# Reading a minibinder's interface with a DsrE family protein

The target, a DsrE family protein from Pseudomonadota: MQLGIVVVDDRCAPHAIGLLKAAQARDWTSRCFLTDRGVFLLKDPEFRGLLDEGKTHFSICELSIERYADDGVSVHELEDKIVVGGQYQNAELVHNSDQVLVF

The starting design, a 90-residue minibinder: GVINVKVRQPTEAEKKNPKALARYVRNVFDVAELAKDEGIKMRVRFELEGVPVDVDASNIPEKKKEFAKLVKEKAKDGEPADLRISPTVN

Computed backbone of the complex, before any changes:
């Protein structure tokens, strides 16, 4: 199973993180794209643990990083763990996933 | 509260091929089972050719069988199926 998760709302972080952890525990391949307010997951310690483990392909919307930079959103020191991009990364996620959920 | 979660809808190729449609639905059930095992209360509402099937953690095996039968009855090779899917989480 290849699972795609798009996070657009940081209020859904616990659900998105829980599913990513569950997929990893079952050796599913997974992809996650952060956009809009979903970029605030970069500040979530549990999500940071998923980045460090490197089992999921992570990408993040550049425009959303810029929008929320004043709120502490940054990929500083994370550039080797998460791909900065945009609509192409979202489209690639949809193309390469057997199922996609948007939170 | 209840959160509406969007799911990837089936492609035209998947809707026109009954085996591909069955695989698409099976993948949705697999995600629902994943959520159940992690304590995430996911509900999925399917509607195939106007026939609704409601899935939650308590009825996944039963509804998986019911929906597989429905696909065999309703899906026709070469004709795009009318399948609608609406997952939610608590």
């Amino acid at each position: 199973m290849q699972l795609g998760i798009v996070v657009v709302d940081d209020r859904c972080a616990p659900h998105a993180i829980g599913l990513l952890k569950a997929a990893q525990a079952r050796d599913w391949t997974s992809r996650c794209f952060l956009t809009d307010r979903g970029v605030f997951l970069l500040k979530d310690p549990e999500f940071r643990g998923l980045l460090d483990e490197g089992k999921t392909h992570f990408s993040i919307c550049e425009l959303s990083i810029e929008r929320y930079a004043d709120d502490g959103v940054s990929v500083h020191e994370l550039e080797d763990k998460i791909v900065v991009g945009g609509q192409y990364q979202n489209a690639e996620l949809v193309h390469n996933s057997d199922q996609v959920l948007v939170f | 509260g209840v959160i509406n979660v969007k799911v990837r809808q089936p492609t035209e190729a998947e809707k026109k091929n009954p085996k591909a449609l069955a695989r698409y639905v099976r993948n949705v059930f697999d995600v629902a089972e994943l959520a159940k095992d992690e304590g995430i209360k996911m509900r999925v509402r399917f509607e195939l050719e106007g026939v609704p099937v409601d899935v939650d953690a308590s009825n996944i095996p039963e509804k998986k069988k019911e929906f597989a039968k429905l696909v065999k009855e309703k899906a026709k090779d070469g004709e795009p199926a009318d399948l609608r899917i609406s997952p939610t989480v608590n």

The site has two main parts. A binder loop spanning positions 3 to 8 runs along the target's terminal strand, Q99 to F103, and pairs with it through backbone hydrogen bonds. Beside it, the binder's second helix lies across a largely helical target surface that includes L19, A22, A23, R26 and W28. At the margins, the binder's I3 meets target C12, while its I40, V89 and N90 gather around target H15.

Every structure and effect described here is a model's prediction, and none has been checked in the laboratory. Each round makes one or more replacements in the incumbent, the best design so far, and is judged against it.

## The strand-pairing loop and the helical face

Round 1. What happens when the binder takes R8W in its loop and E38M in its second helix?

Result: Predicted affinity decreases sharply, and the starting design stays. W8 keeps the backbone pairing with target V100 and lies against V94 and V102, but loses arginine's hydrogen bonds to D98 and Q99. M38 touches target A22 as the glutamate does, while binder I40 leaves target H15. The new nonpolar contacts may be a poor trade, though either replacement could be responsible.

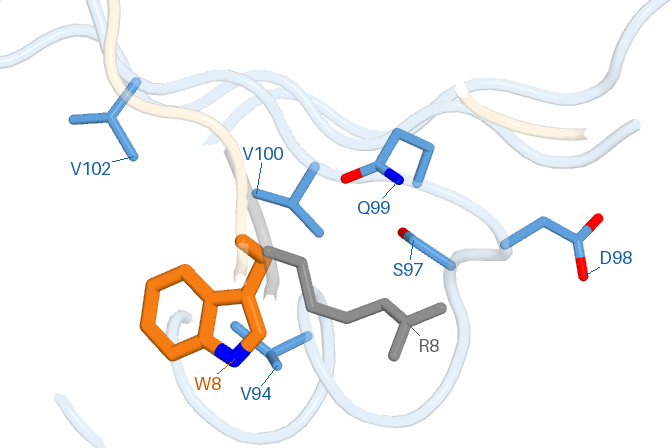
R8W near target V94, D98, Q99, V100 and V102, with the old side chain in gray, the new one in orange and target residues in blue. Throughout, dashed lines are the polar contacts of just the one model drawn; the text goes by what most predictions agree on, which may be fewer bonds.

Round 2. How does the design fare with L34W in the second helix and N90Y at the chain's end?

Result: There is a large decrease in predicted affinity, so neither is kept. In the incumbent, L34 nestles among target L19, A22, A23, R26 and W28, and the backbone of N90 bonds to target H15. The variant cannot be placed reliably on the target, leaving its contacts unknown. Tryptophan may be too bulky for the leucine's space, but its effect cannot be separated from that of N90Y.

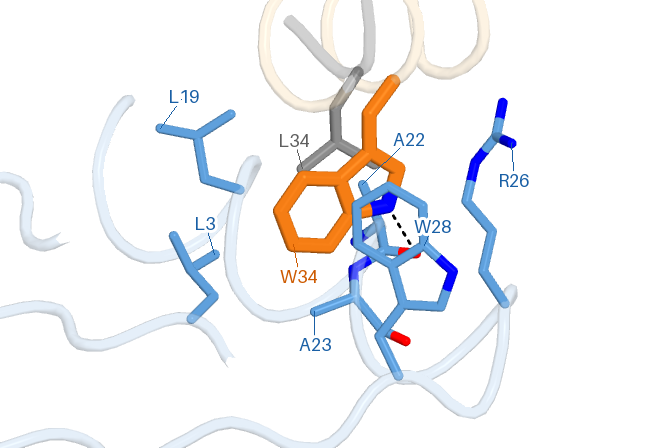
L34W among target L3, L19, A22, A23, R26 and W28.

Round 3. What does V89S, in the binder's third strand, do alone?

Result: Predicted affinity is about the same, and valine stays. Serine gives up the contact with target H15, and neighbouring N90 loses its hydrogen bond there. Contacts appear elsewhere, including binder I3 with target F103 and binder M42 with target L19, and these may offset the losses.

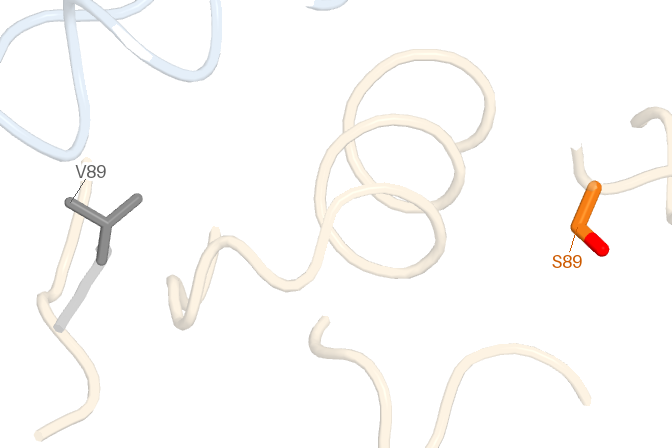
V89S, with the old binder laid onto the new pose and no target residue close enough to draw.

Round 4. What follows from L34K and A35S, side by side in the second helix?

Result: Predicted affinity decreases greatly, and both are dropped. No trustworthy arrangement of the complex emerges. Binder L34 normally occupies a mostly nonpolar patch, with A35 grazing target L19. Burying a charge and a hydroxyl there would plausibly cost favourable interactions with water, although neither replacement is tested alone.

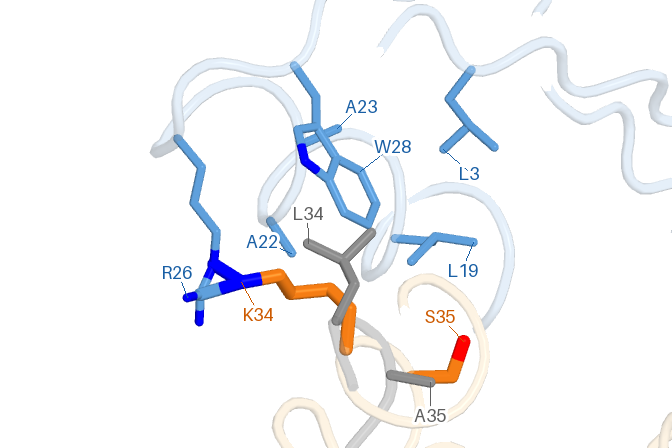
L34K and A35S with target L19, A22, A23, R26 and W28.

Round 5. What if the loop takes two glutamates, I3E and K6E?

Result: Predicted affinity increases, and this variant becomes the incumbent. E3 retains isoleucine's contact with target C12 and adds a salt bridge to target R11. E6 touches and pairs with target V102 just as lysine does, since a backbone bond needs no particular side chain. The salt bridge is a tempting explanation, but the charge reversal at position 6 could also contribute.

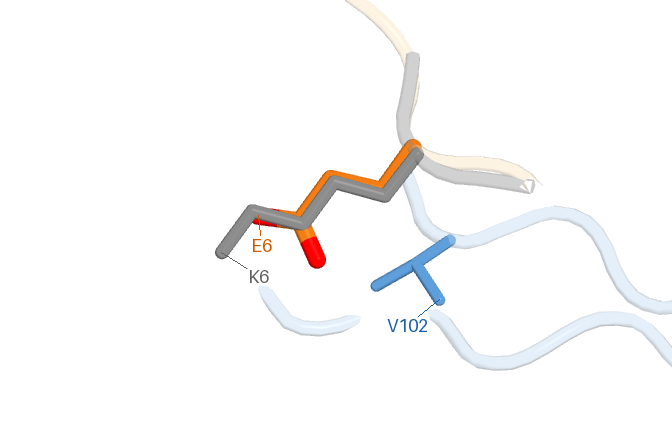
K6E beside target V102.

## Around the target's terminal strand and H15

Round 6. How do N27M and A35I, both in the second helix, affect the design?

Result: The pair decreases predicted affinity and is set aside. M27 keeps the contact with target M1 and reaches D98, while I35 presses on target L19, which alanine only brushes. However, the binder's E3 loses its salt bridge, and its V5 and V31 come away from target L101. Larger side chains may gain contacts locally while disturbing the wider fit.

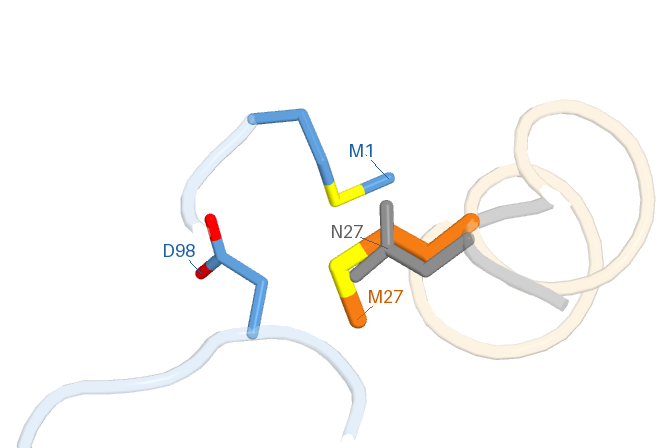
N27M with target M1 and D98.

Round 7. What comes of combining V5Y in the loop with V89Q in the third strand?

Result: Predicted affinity decreases, leaving the incumbent in place. Binder V5 rests on target L101 and F103, whereas tyrosine keeps only F103. Q89 has no lasting contact with target H15. The binder's E3 also parts from target R11 and C12, and its V7 from Q99, suggesting a loop that sits less well.

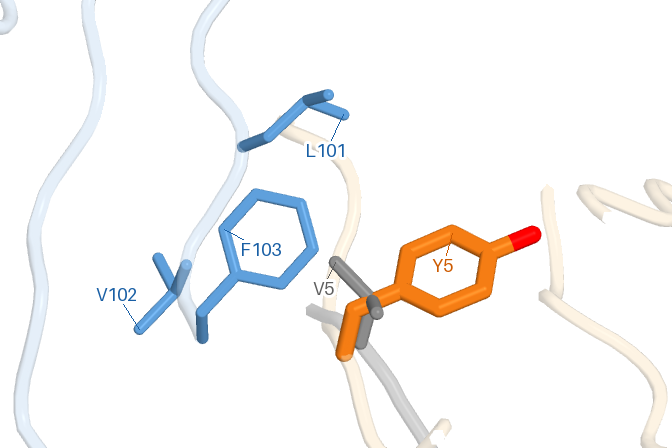
V5Y alongside target L101, V102 and F103.

Round 8. Does the single loop replacement V7K make a difference?

Result: A steep decrease in predicted affinity rules it out. Valine lies against target Q99 and L101; lysine still touches L101 and hydrogen-bonds to Q99. Among the surrounding shifts, binder R8 loses its backbone bond to Q99 and binder V31 leaves L101. The new bond probably cannot repay the cost of putting a charge where a compact nonpolar group fits.

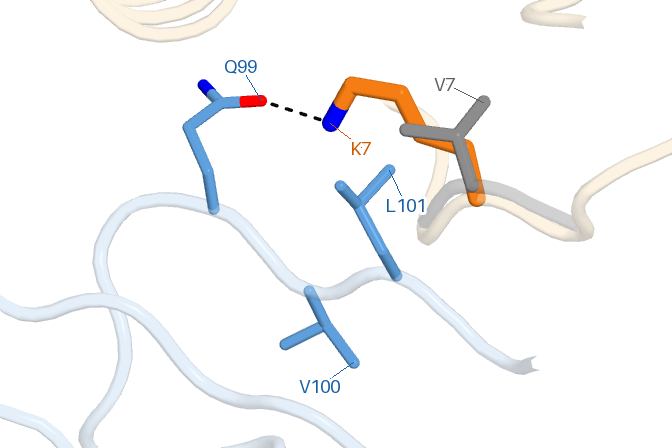
V7K next to target Q99, V100 and L101.

Round 9. What about V89D in the third strand?

Result: Predicted affinity decreases markedly, so V89 remains. Aspartate loses valine's contact with target H15, and binder N90 loses its bond to that residue. Serine has the same losses without the penalty, so these contacts do not explain the outcome. The negative charge itself may be unfavourable here.

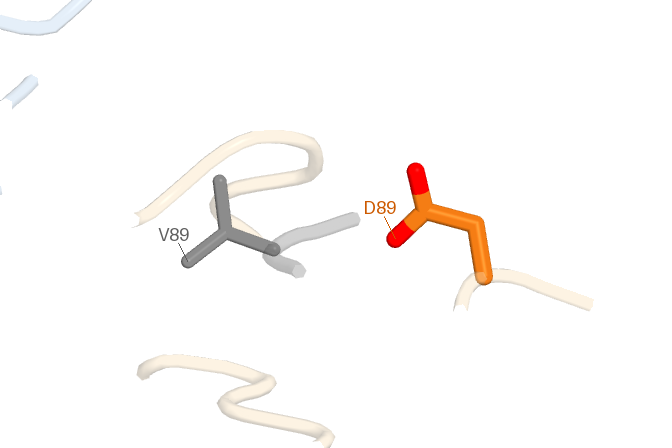
V89D, with the old binder superimposed on the new pose and no target residue near enough to show.

Round 10. How does the design respond to V5F in the loop and V31M in the second helix?

Result: Together they cause a large decrease in predicted affinity and are discarded. F5 retains target L101 and F103, and M31 adds target L3 to valine's contacts with Q99 and L101. Yet binder V7, I40 and V89 separate from target L101, G18 and H15, respectively. Extra bulk at one or both positions may prop the surfaces apart.

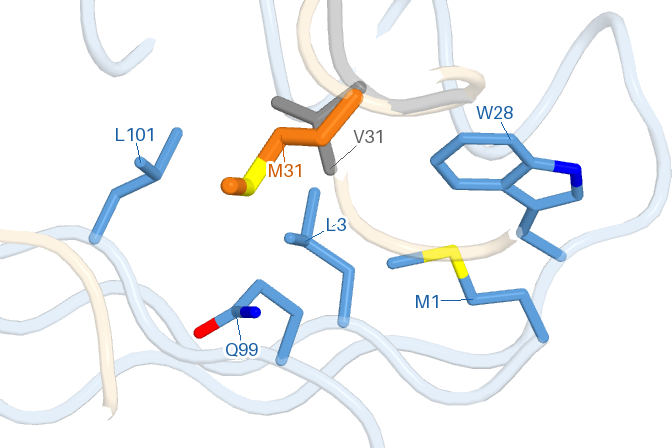
V31M amid target M1, L3, W28, Q99 and L101.

## The target helix from G18 to R26

Round 11. What is the effect of R8H in the loop, with E33N and L34M in the second helix?

Result: Predicted affinity decreases substantially, and none is carried forward. H8 keeps its pairing with target V100 and touches V94, but lacks the bonds to D98 and Q99. N33 loses a glancing contact with target R26, and M34 keeps all of leucine's partners except target L19. The salt bridge from binder E3 also disappears, so there are several possible causes.

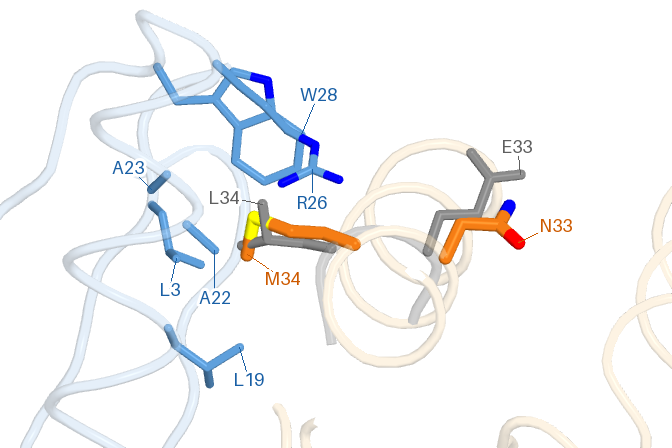
L34M and E33N facing target L19, A22, A23, R26 and W28.

Round 12. What happens when E38A shortens a side chain in the second helix?

Result: Predicted affinity increases, and A38 joins E3 and E6 in the incumbent. Glutamate lies against target G18 and A22, which alanine scarcely reaches, and binder V5 also loses target L101. Less contact can evidently be an improvement. A likely reason is that G18 and A22 offer a carboxylate no charged partner and little room.

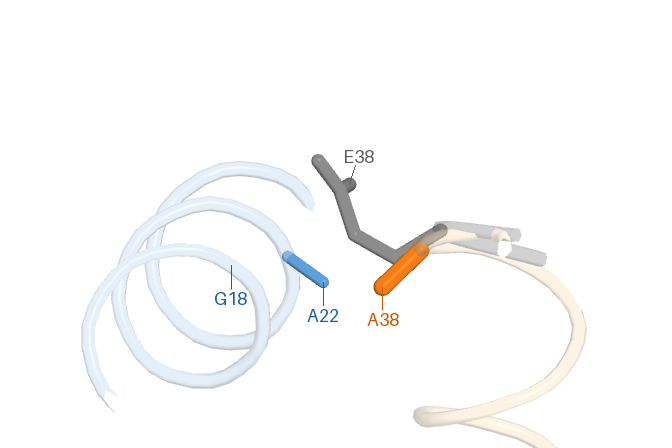
E38A opposite target G18 and A22.

Round 13. What does lengthening its neighbour with D37E do?

Result: Predicted affinity is essentially unchanged, and D37 is retained. Both acids form a salt bridge with target R26, suggesting that the flexible arginine can accommodate either length.

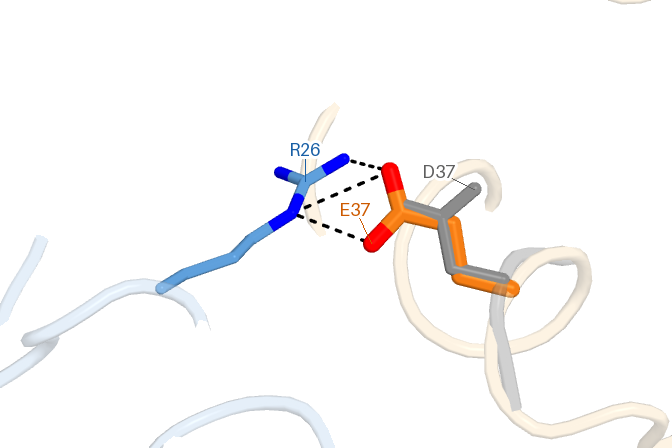
D37E with target R26.

Round 14. How does A35L, in the same helix, fare by itself?

Result: It sharply decreases predicted affinity, so alanine stays. Leucine makes fuller contact with target L19, and binder V5 regains L101. But binder E3, I40 and V89 lose target C12, G18 and H15, respectively. This isolated replacement suggests that position 35 must be small for the rest of the interface to settle, which also fits the round containing A35I.

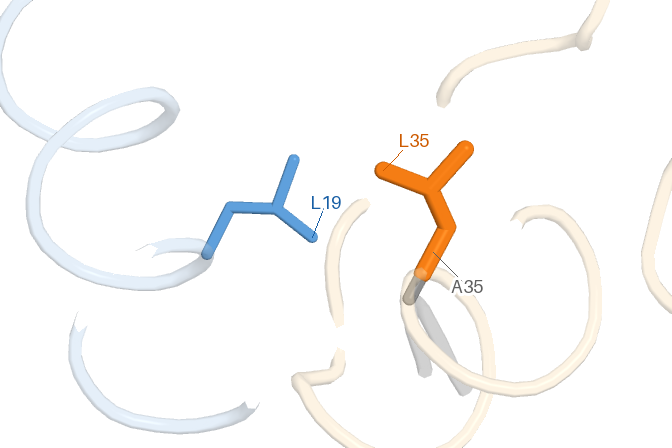
A35L beside target L19.

## The binder's body and the rim of the site

Round 15. What follows from K15R in the first helix, A68L in the third helix and P87I in the third strand?

Result: An increase in predicted affinity carries all three into the incumbent. Positions 15 and 68 have no persistent target contact before or after, and I87 only skims target L101, where proline has no regular partner. Binder V5 regains L101 as binder V31 loses it. The contacts do not explain the gain, which might arise within the binder's own fold.

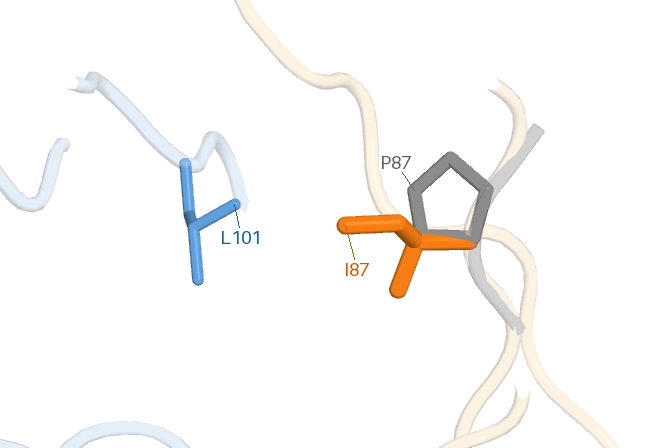
P87I near target L101.

Round 16. What changes with V31I in the second helix and N90Q at the chain's end?

Result: Predicted affinity holds roughly level, and the incumbent stands. I31 keeps target Q99 and extends to L3, with no evident benefit. Q90 preserves the hydrogen bond to target H15, understandably, because that bond uses the binder's backbone.

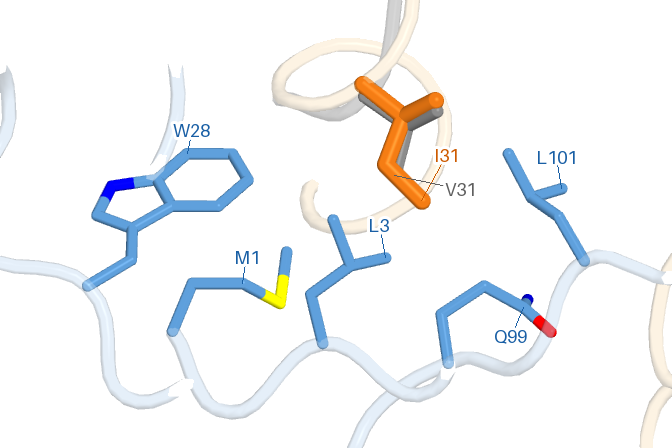
V31I among target M1, L3, W28, Q99 and L101.

Round 17. Where does R8H in the loop lead when joined by Y24S and A38L in the second helix?

Result: Predicted affinity decreases, and the set is dropped. H8 touches target V94 and V100 and keeps its backbone bonds, but loses the bond to D98. S24 gives up tyrosine's faint contact with target Q99. L38 covers target G18, L19 and A22, while binder I40 leaves G18 and binder V7 leaves Q99. Crowding at position 38 is plausible, though the three effects cannot be separated.

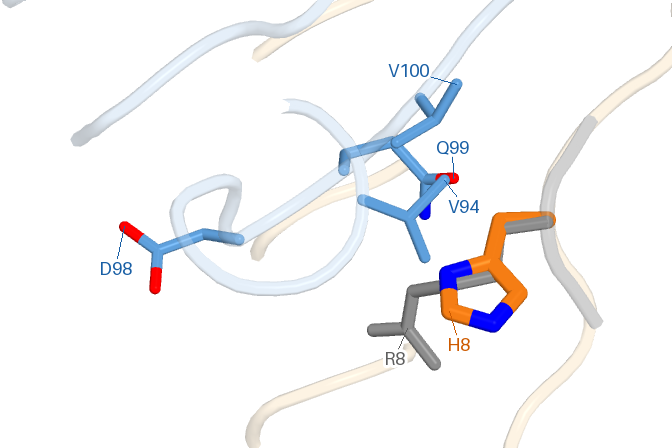
R8H with target V94, D98, Q99 and V100.

Round 18. What do E3H, near the start of the chain, and I40V, in the loop after the second helix, do together?

Result: There is little change in predicted affinity, and neither is adopted. H3 keeps target C12 but loses the salt bridge to R11. V40 holds target H15 and L19 without reaching G18, and binder V89 gains target F103. The salt bridge thus looks dispensable in this setting, a caution against crediting it alone for round 5.

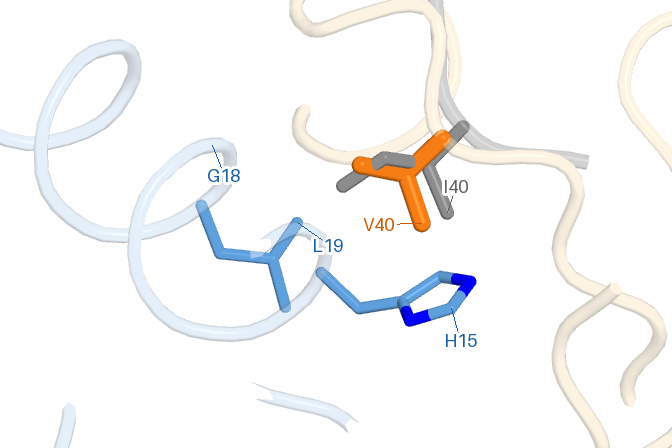
I40V against target H15, G18 and L19.

Round 19. How does R8K in the loop combine with V31I and D37E in the second helix?

Result: Predicted affinity stays about where it is, and so does the incumbent. K8 loses the bond to target D98 but keeps the backbone bonds to Q99 and V100 and lies along V94 and V100. I31 again reaches target L3, E37 maintains the bridge to R26, and binder Y24 gains a hydrogen bond to Q99. A long, positive side chain may matter more at position 8 than the D98 bond itself.

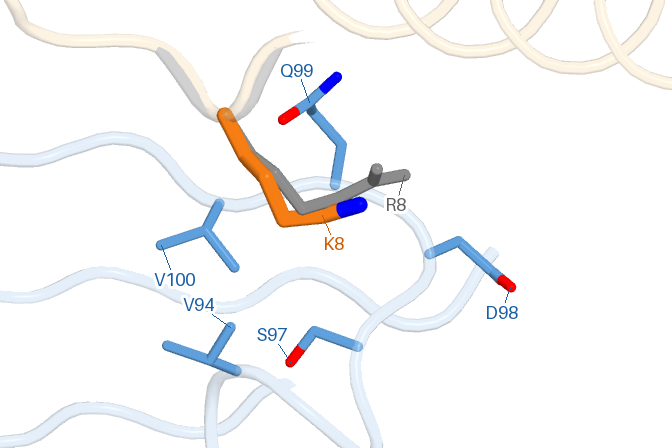
R8K near target V94, S97, D98, Q99 and V100.

## The interface as a whole

The best design is the incumbent from round 15, carrying I3E, K6E, K15R, E38A, A68L and P87I. Its predicted affinity is far higher than that of the starting design, and its interface is modelled with confidence.

Its sequence: GVENVEVRQPTEAERKNPKALARYVRNVFDVAELAKDAGIKMRVRFELEGVPVDVDASNIPEKKKEFLKLVKEKAKDGEPADLRISITVN

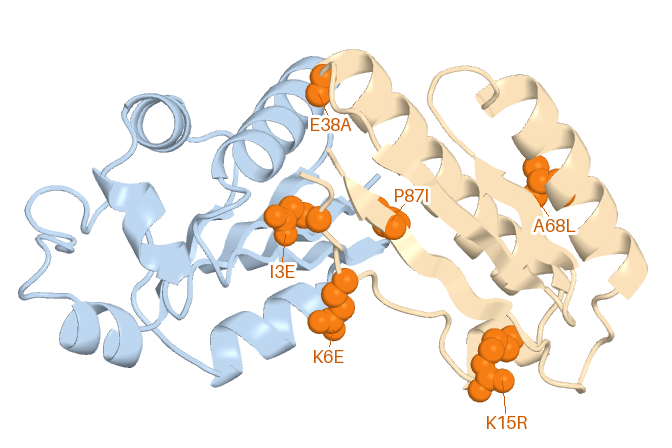
The final complex, with the target in pale blue, the binder in pale orange and the side chains that differ from the start as orange spheres.

Along the target's terminal strand, the predictions favor backbone pairing from binder positions 6 and 8 to target V102 and V100, with compact nonpolar residues at 5 and 7 over L101 and F103. Lysine at 7 is strongly disfavored. Aromatic rings at 5 or 8 appear only in poorer variants, always alongside other replacements, while arginine or lysine suits position 8. Glutamates at 3 and 6 help as a pair, although the bridge to target R11 seems optional.

On the helical face, the predictions favor leucine at binder position 34, valine or isoleucine at 31 and 40, and an acid of either length at 37 opposite target R26. Every variant that replaces L34 fares much worse, though none changes it alone. Alanine is preferred at both 35 and 38. Near target H15, binder position 89 accepts valine or serine, but aspartate is best avoided.

Overall, the modelled site rewards a close fit of modest side chains, with charge kept off its nonpolar patches. Added bulk that gains a contact in one place often comes with losses in another, so each replacement needs to be judged across the whole interface.